# Fitting a minibinder to an Oceanospirillales GTP-binding protein

The binder covers a largely helical surface of a GTP-binding protein from Oceanospirillales, where acidic side chains lie among basic and hydrophobic ones, and reaches onto loops near the start of the target chain. It is an 84-residue minibinder that meets this surface with its second and third helices and the loop between them.

The target, possibly one domain of the full protein: MPVTNHDLHIDFPEMSEKITELKTHDRHFAKLYDEYNELDKEVRKIEEDVTPAADDTLDEKRMKRVQLKDELYAMLQKA

The starting binder: MTVEELERELRELLERFPRRKHKRLRFLIKFAKYVAEKRDAGKLHPSLIRDFRELVESYRRSPNREYREFVELVMERLEAYARQ

Every structure and binding outcome here is predicted by computer, not measured. Each mutant is made from, and compared with, the best design so far, called the reference. Mutations are always in the binder.

## The facing helices

How does Tyr34 to Ser with Tyr59 to Phe rank against the reference? Tyr34, in helix 2, lies against target Met63, Val66, Gln67 and Asp70, hydrogen bonding to the last. Tyr59, in helix 3, hydrogen bonds to target Asp59.

Result: Below the reference in predicted binding. Ser34 only grazes target Asp70, Phe59 trades its hydrogen bond for contact with target Met63, and binder Lys23 loses its salt bridge to target Asp56. Removing the ring at 34 is a plausible cost, but either mutation could be responsible.

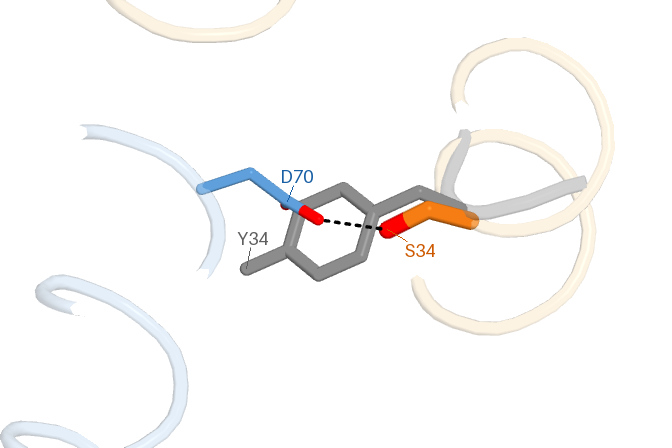
Tyr34 to Ser near target Asp70, with the old binder laid onto the new pose, the old side chain gray, the new one orange and the target's residues blue. Each close-up shows one of several predicted models, with close polar atoms joined by dashes; a bond that most other predictions lack is treated as absent in the text.

How do Tyr34 to Gln and Ser47 to Asp rate for binding? Tyr34 covers the target helix from Met63 to Asp70. Ser47, early in helix 3, touches target Phe12 and hydrogen bonds to target Asp11 and Lys69.

Result: Very harmful, by prediction. The mutant has no reliable modelled position on the target, so its contacts cannot be read. Asp47 may repel target Asp11, and polar glutamine may be a poor substitute for a ring.

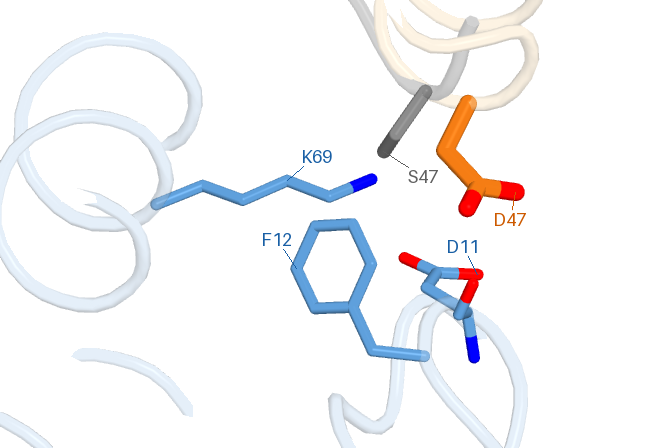
Ser47 to Asp beside target Asp11, Phe12 and Lys69.

Does Leu55 to Met make the binder stick better? Leu55, in helix 3, only just reaches target Asp59 and Arg62.

Result: Yes, predicted binding improves greatly, and this mutant becomes the reference. Met55 settles against both target residues. Nearby, binder Arg24 and Phe27 gain contact with target Asp56, while Phe27 leaves target Met63. Methionine's longer, unbranched chain probably fills space that leucine cannot, since even charged residues offer carbon atoms to pack against.

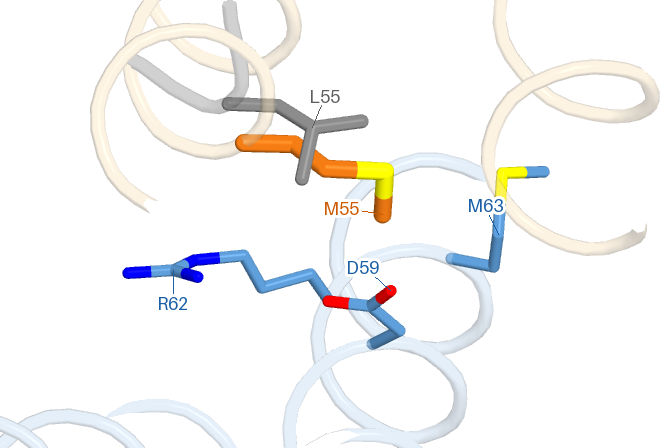
Leu55 to Met beside target Asp59, Arg62 and Met63.

Is binding up, down or flat after Lys38 to Leu? Lys38, in helix 2, forms a salt bridge with target Asp70.

Result: Down, in the prediction. Leu38 touches the same aspartate but cannot pair with its charge, which likely explains the loss.

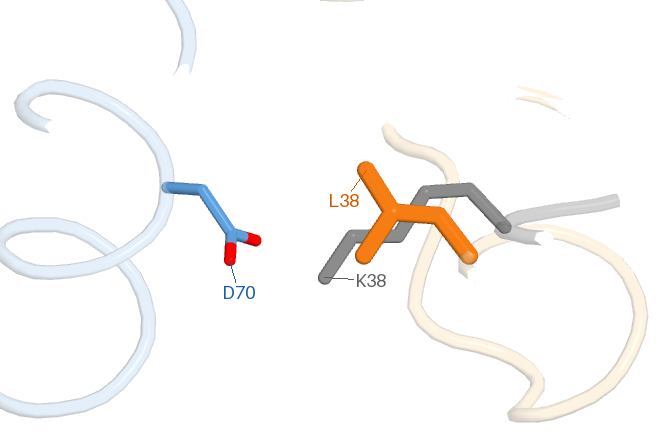
Lys38 to Leu beside target Asp70.

Where does Phe27 to Ile with Glu57 to Gln rank? Phe27, in helix 2, rests on target Asp56, Asp59 and Glu60. Glu57, in helix 3, has no lasting contact with the target.

Result: Level with the reference in computed binding, and neither mutation is kept. Ile27 meets the same residues and Gln57 stays out of the interface, suggesting that this packing does not require a ring.

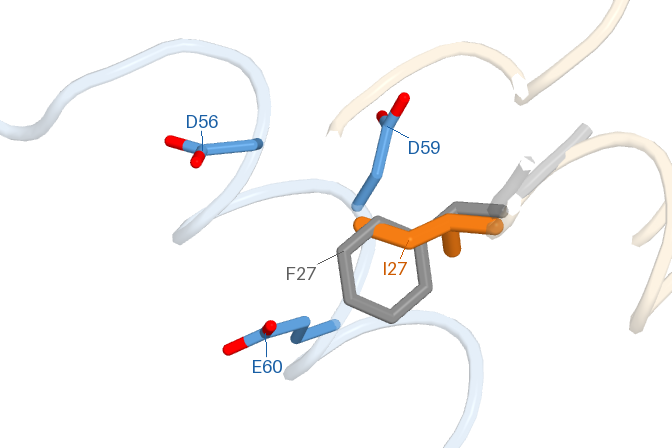
Phe27 to Ile beside target Asp56, Asp59 and Glu60.

How do Phe31 to Tyr and Lys38 to Leu rate together? Phe31, in helix 2, sits on target Met63 and Val66, while Lys38 pairs with target Asp70.

Result: Strongly harmful to predicted binding. Tyr31 keeps both hydrophobic partners, but Leu38 hardly reaches the aspartate. The leucine alone costs less, so the tyrosine appears to add harm, perhaps by bringing a hydroxyl into nonpolar surroundings.

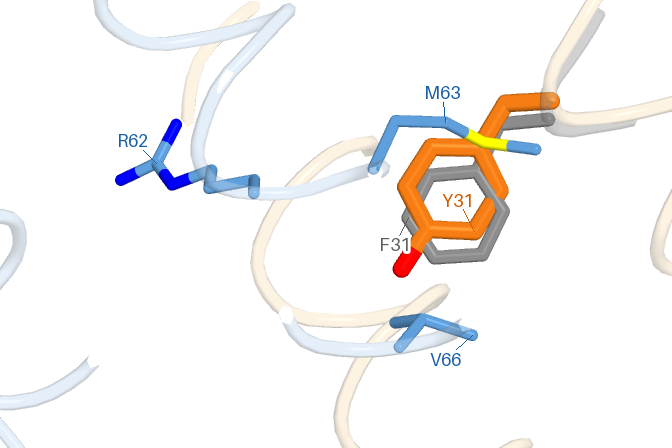
Phe31 to Tyr beside target Arg62, Met63 and Val66.

## Helix 1 and the middle of the interface

Does Glu5 to Asp tighten the binder's hold? Glu5 lies in helix 1 and makes no consistent target contact.

Result: No, predicted binding stays roughly where it is, and the reference stands. Asp5 finds no partner either, so shortening this side chain probably matters little to the interface.

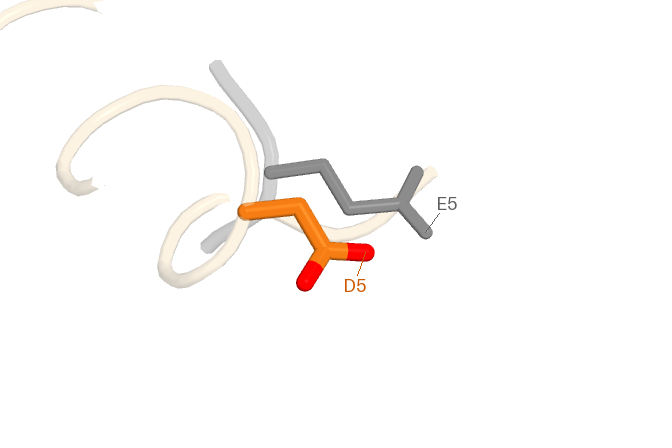
Glu5 to Asp, with no target residue close enough to draw.

Is binding up, down or flat with Lys30 to Asp and Met55 to Asn? Lys30, in helix 2, leans on target Met63, and Met55 on target Asp59 and Arg62.

Result: Sharply down, as modelled. Both replacements only brush those partners. Short polar side chains probably lack the reach and carbon surface of lysine and methionine, though their separate costs are unknown.

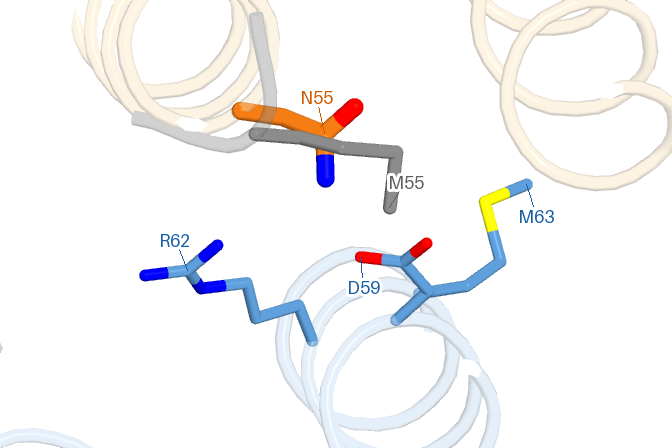
Met55 to Asn beside target Asp59, Arg62 and Met63.

How does Phe31 to Val rank against the reference? The Phe31 ring covers target Met63 and Val66.

Result: Below it in predicted binding. Val31 skims the methionine and loses the target's valine. Binder Phe27 picks up target Met63 but gives up target Asp56 and Glu60. Being hydrophobic seems insufficient at position 31 without the bulk to span the gap.

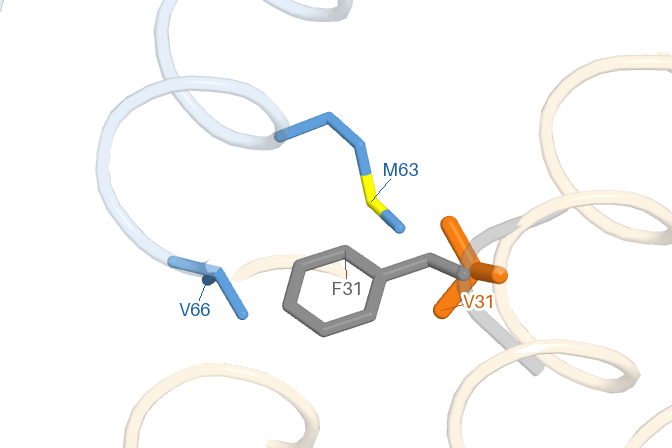
Phe31 to Val beside target Met63 and Val66.

## The charged flanks

How do Arg24 to Phe and Arg50 to Val rate for binding? Arg24, in helix 2, forms salt bridges with target Asp55 and Asp59 and touches target Asp56. Arg50, in helix 3, pairs with target Asp11 and rests on target His6.

Result: Very harmful, the prediction suggests. Phe24 retains only the contact with target Asp56, and Val50 scarcely meets target His6. The likely cause is the loss of salt bridges on both flanks, though neither mutation can be singled out.

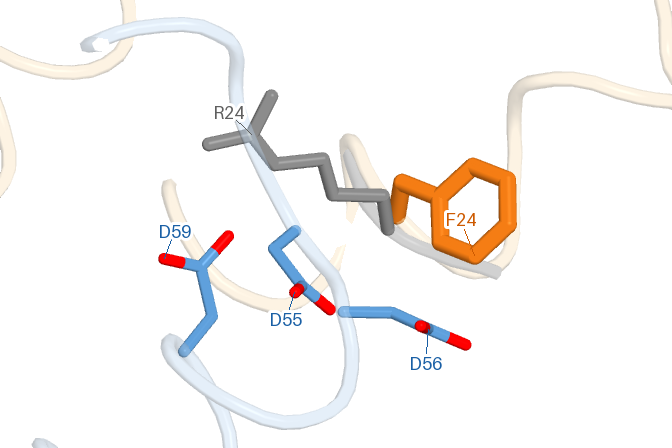
Arg24 to Phe beside target Asp55, Asp56 and Asp59.

Do Glu54 to Arg and Tyr59 to Gly help the binder stick? Glu54, in helix 3, hydrogen bonds to target His6 and pairs with target Arg65, while lying near the like charge of target Glu47. Tyr59 touches and hydrogen bonds to target Asp59.

Result: No, predicted binding is much worse. Arg54 rests on target Thr4 instead, and Gly59 has no steady partner. The lost polar bonds may outweigh any relief of repulsion, and glycine may also loosen the helix.

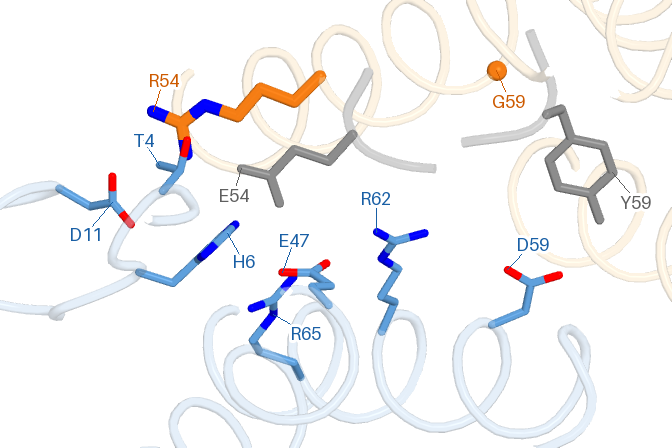
Glu54 to Arg and Tyr59 to Gly among target Thr4, His6, Asp11, Glu47, Asp59, Arg62 and Arg65.

## The target's helical face and neighboring loops

Is binding up, down or flat after Tyr34 to His and Ser58 to Gln? Tyr34 contacts target Met63, Val66, Gln67 and Asp70. Ser58, in helix 3, lightly brushes target Asp59 and Arg62.

Result: Far down, by prediction. His34 keeps a hydrogen bond to target Asp70 and Gln58 makes one to target Arg62. However, the packing at 34 disappears, as does binder Lys38's salt bridge. Hydrogen bonds apparently cannot make up for these losses.

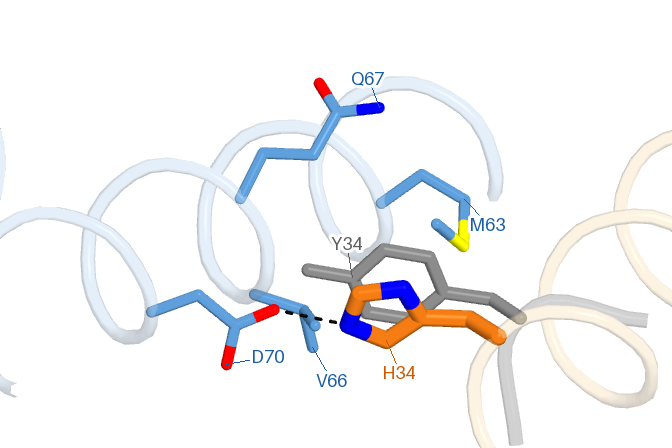
Tyr34 to His beside target Met63, Val66, Gln67 and Asp70.

Where does Phe27 to Ile rank on its own? Phe27 lies across target Asp56, Asp59 and Glu60.

Result: Level with the reference in predicted binding, so Phe27 stays. Isoleucine again preserves these contacts. Either hydrophobic side chain seems to serve, which implies that the earlier Glu57 to Gln is also about neutral.

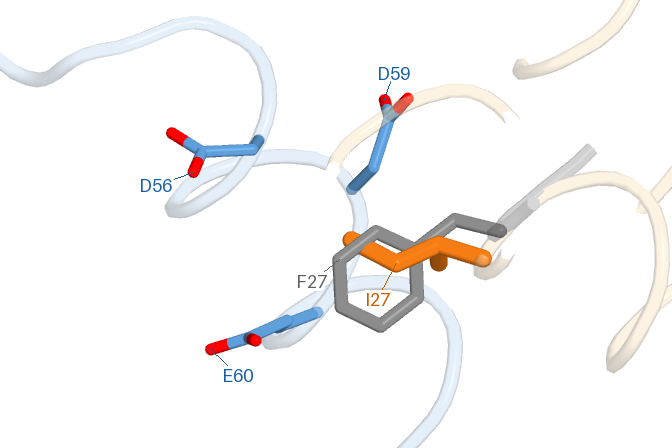
Phe27 to Ile with target Asp56, Asp59 and Glu60.

How do Phe31 to Thr and Ser58 to Glu rate? Phe31 presses on target Met63 and Val66, while Ser58 has only glancing contact with target Asp59 and Arg62.

Result: Strongly harmful to computed binding. Glu58 gains a salt bridge with target Arg62, but Thr31 holds only target Met63. As with valine, a small side chain at 31 probably leaves the hydrophobic patch poorly covered, although Glu58 may carry its own cost.

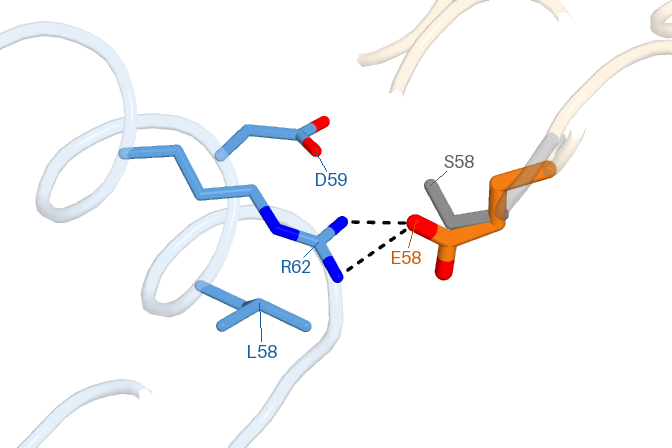
Ser58 to Glu beside target Leu58, Asp59 and Arg62.

Do Tyr34 to Phe and Ser47 to Ala make the binder stick better? Tyr34 lies on target Met63, Val66 and Gln67 and hydrogen bonds to target Asp70. Ser47 touches target Phe12 and hydrogen bonds to target Asp11 and Lys69.

Result: Yes, predicted binding improves, and both mutations enter the reference. Phe34 rests on target Met63, Val66 and Asp70. Ala47 fits against target Asp11 and Phe12, with its backbone hydrogen bonded to target Lys69. Binder His45 gains a hydrogen bond to target Glu14, and binder Lys38 and Leu48 add packing. Shedding the hydroxyls may make these side chains easier to bury, and alanine suits a helix, but the credit belongs to the pair.

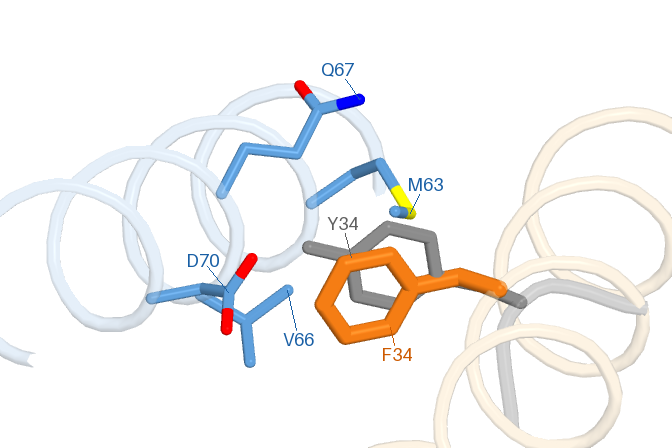
Tyr34 to Phe beside target Met63, Val66, Gln67 and Asp70.

Is binding up, down or flat with Phe34 to Lys and Lys38 to Gly? Phe34 covers target Met63, Val66 and Asp70, and Lys38 touches and pairs with that same aspartate.

Result: Steeply down, as computed. Lys34 takes over the salt bridge and touches target Val66 but not Met63, while Gly38 drops out of the interface. Relocating the charge probably cannot offset losing the ring and placing a flexible glycine in the helix.

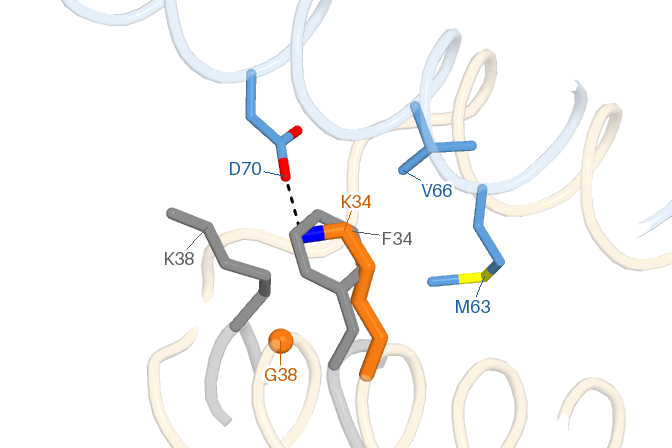
Phe34 to Lys and Lys38 to Gly beside target Met63, Val66 and Asp70.

How does Phe27 to Asn with Ser58 to Trp rank? Phe27 contacts target Asp56, Asp59 and Glu60, whereas Ser58 hardly reaches target Asp59 and Arg62.

Result: Below the reference in predicted binding. Trp58 spreads over target Met1, Glu47, Val50, Leu58 and Arg62, but Asn27 keeps only target Asp59, and binder Asp51 loses its salt bridge to target Arg65. Reduced packing at 27, disturbance from the bulky tryptophan, or both may outweigh the added surface.

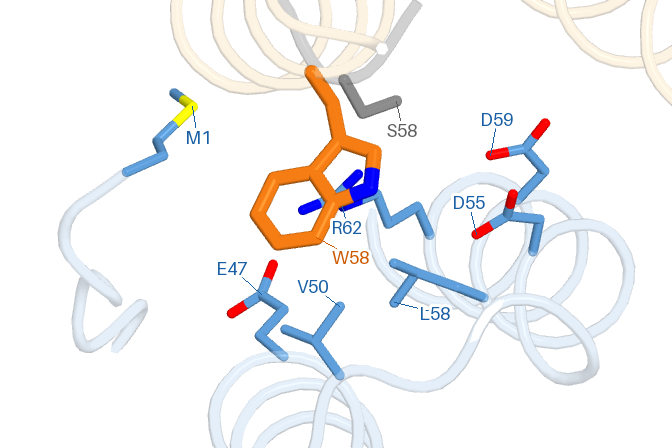
Ser58 to Trp among target Met1, Glu47, Val50, Asp55, Leu58, Asp59 and Arg62.

## The whole interface

The best design carries Leu55 to Met, Tyr34 to Phe and Ser47 to Ala. It is predicted to bind far better than the starting binder, with a confidently modelled interface.

Its sequence: MTVEELERELRELLERFPRRKHKRLRFLIKFAKFVAEKRDAGKLHPALIRDFREMVESYRRSPNREYREFVELVMERLEAYARQ

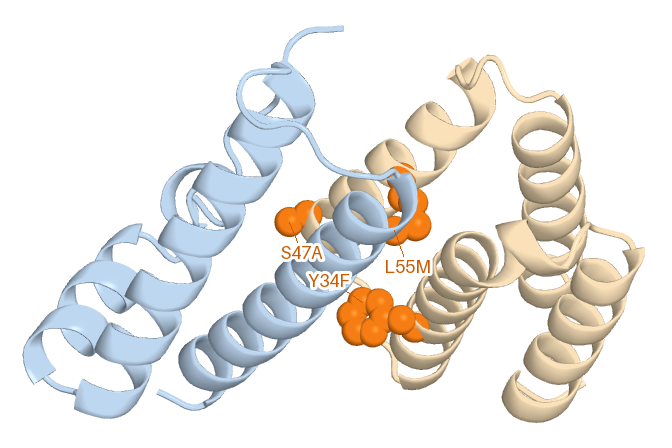
The whole final complex, with the target pale blue, the binder pale orange and the side chains that differ from the start as orange spheres.

The predictions favor large nonpolar side chains over target Met63 and Val66, supplied by binder Phe31 and Phe34. They also favor long, flexible methionine at binder position 55 against target Asp59 and Arg62, and a positive charge at binder position 38 for target Asp70. Single mutations support the choices at 31, 38 and 55, while Phe34 and the small Ala47 are favored as a pair. Binder position 27 accepts phenylalanine or isoleucine.

Around this center, the favored design matches charges: binder Lys23 and Arg24 face the target's Asp55, Asp56 and Asp59 cluster, binder Arg50 meets target Asp11, and binder Asp51 and Glu54 engage target His6 and Arg65.

The predictions argue against shrinking binder Phe31, adding a hydroxyl to it, or removing the charge of binder Lys38. With less certainty, because the mutations come in pairs, they disfavor polar replacements at binder positions 27, 34 and 55, aspartate at 30 or 47, glycine in the contact helices, and loss of the flanking salt bridges. No mutant that enlarges binder Ser58 comes out ahead, so extra contacts there appear a poor trade for existing packing.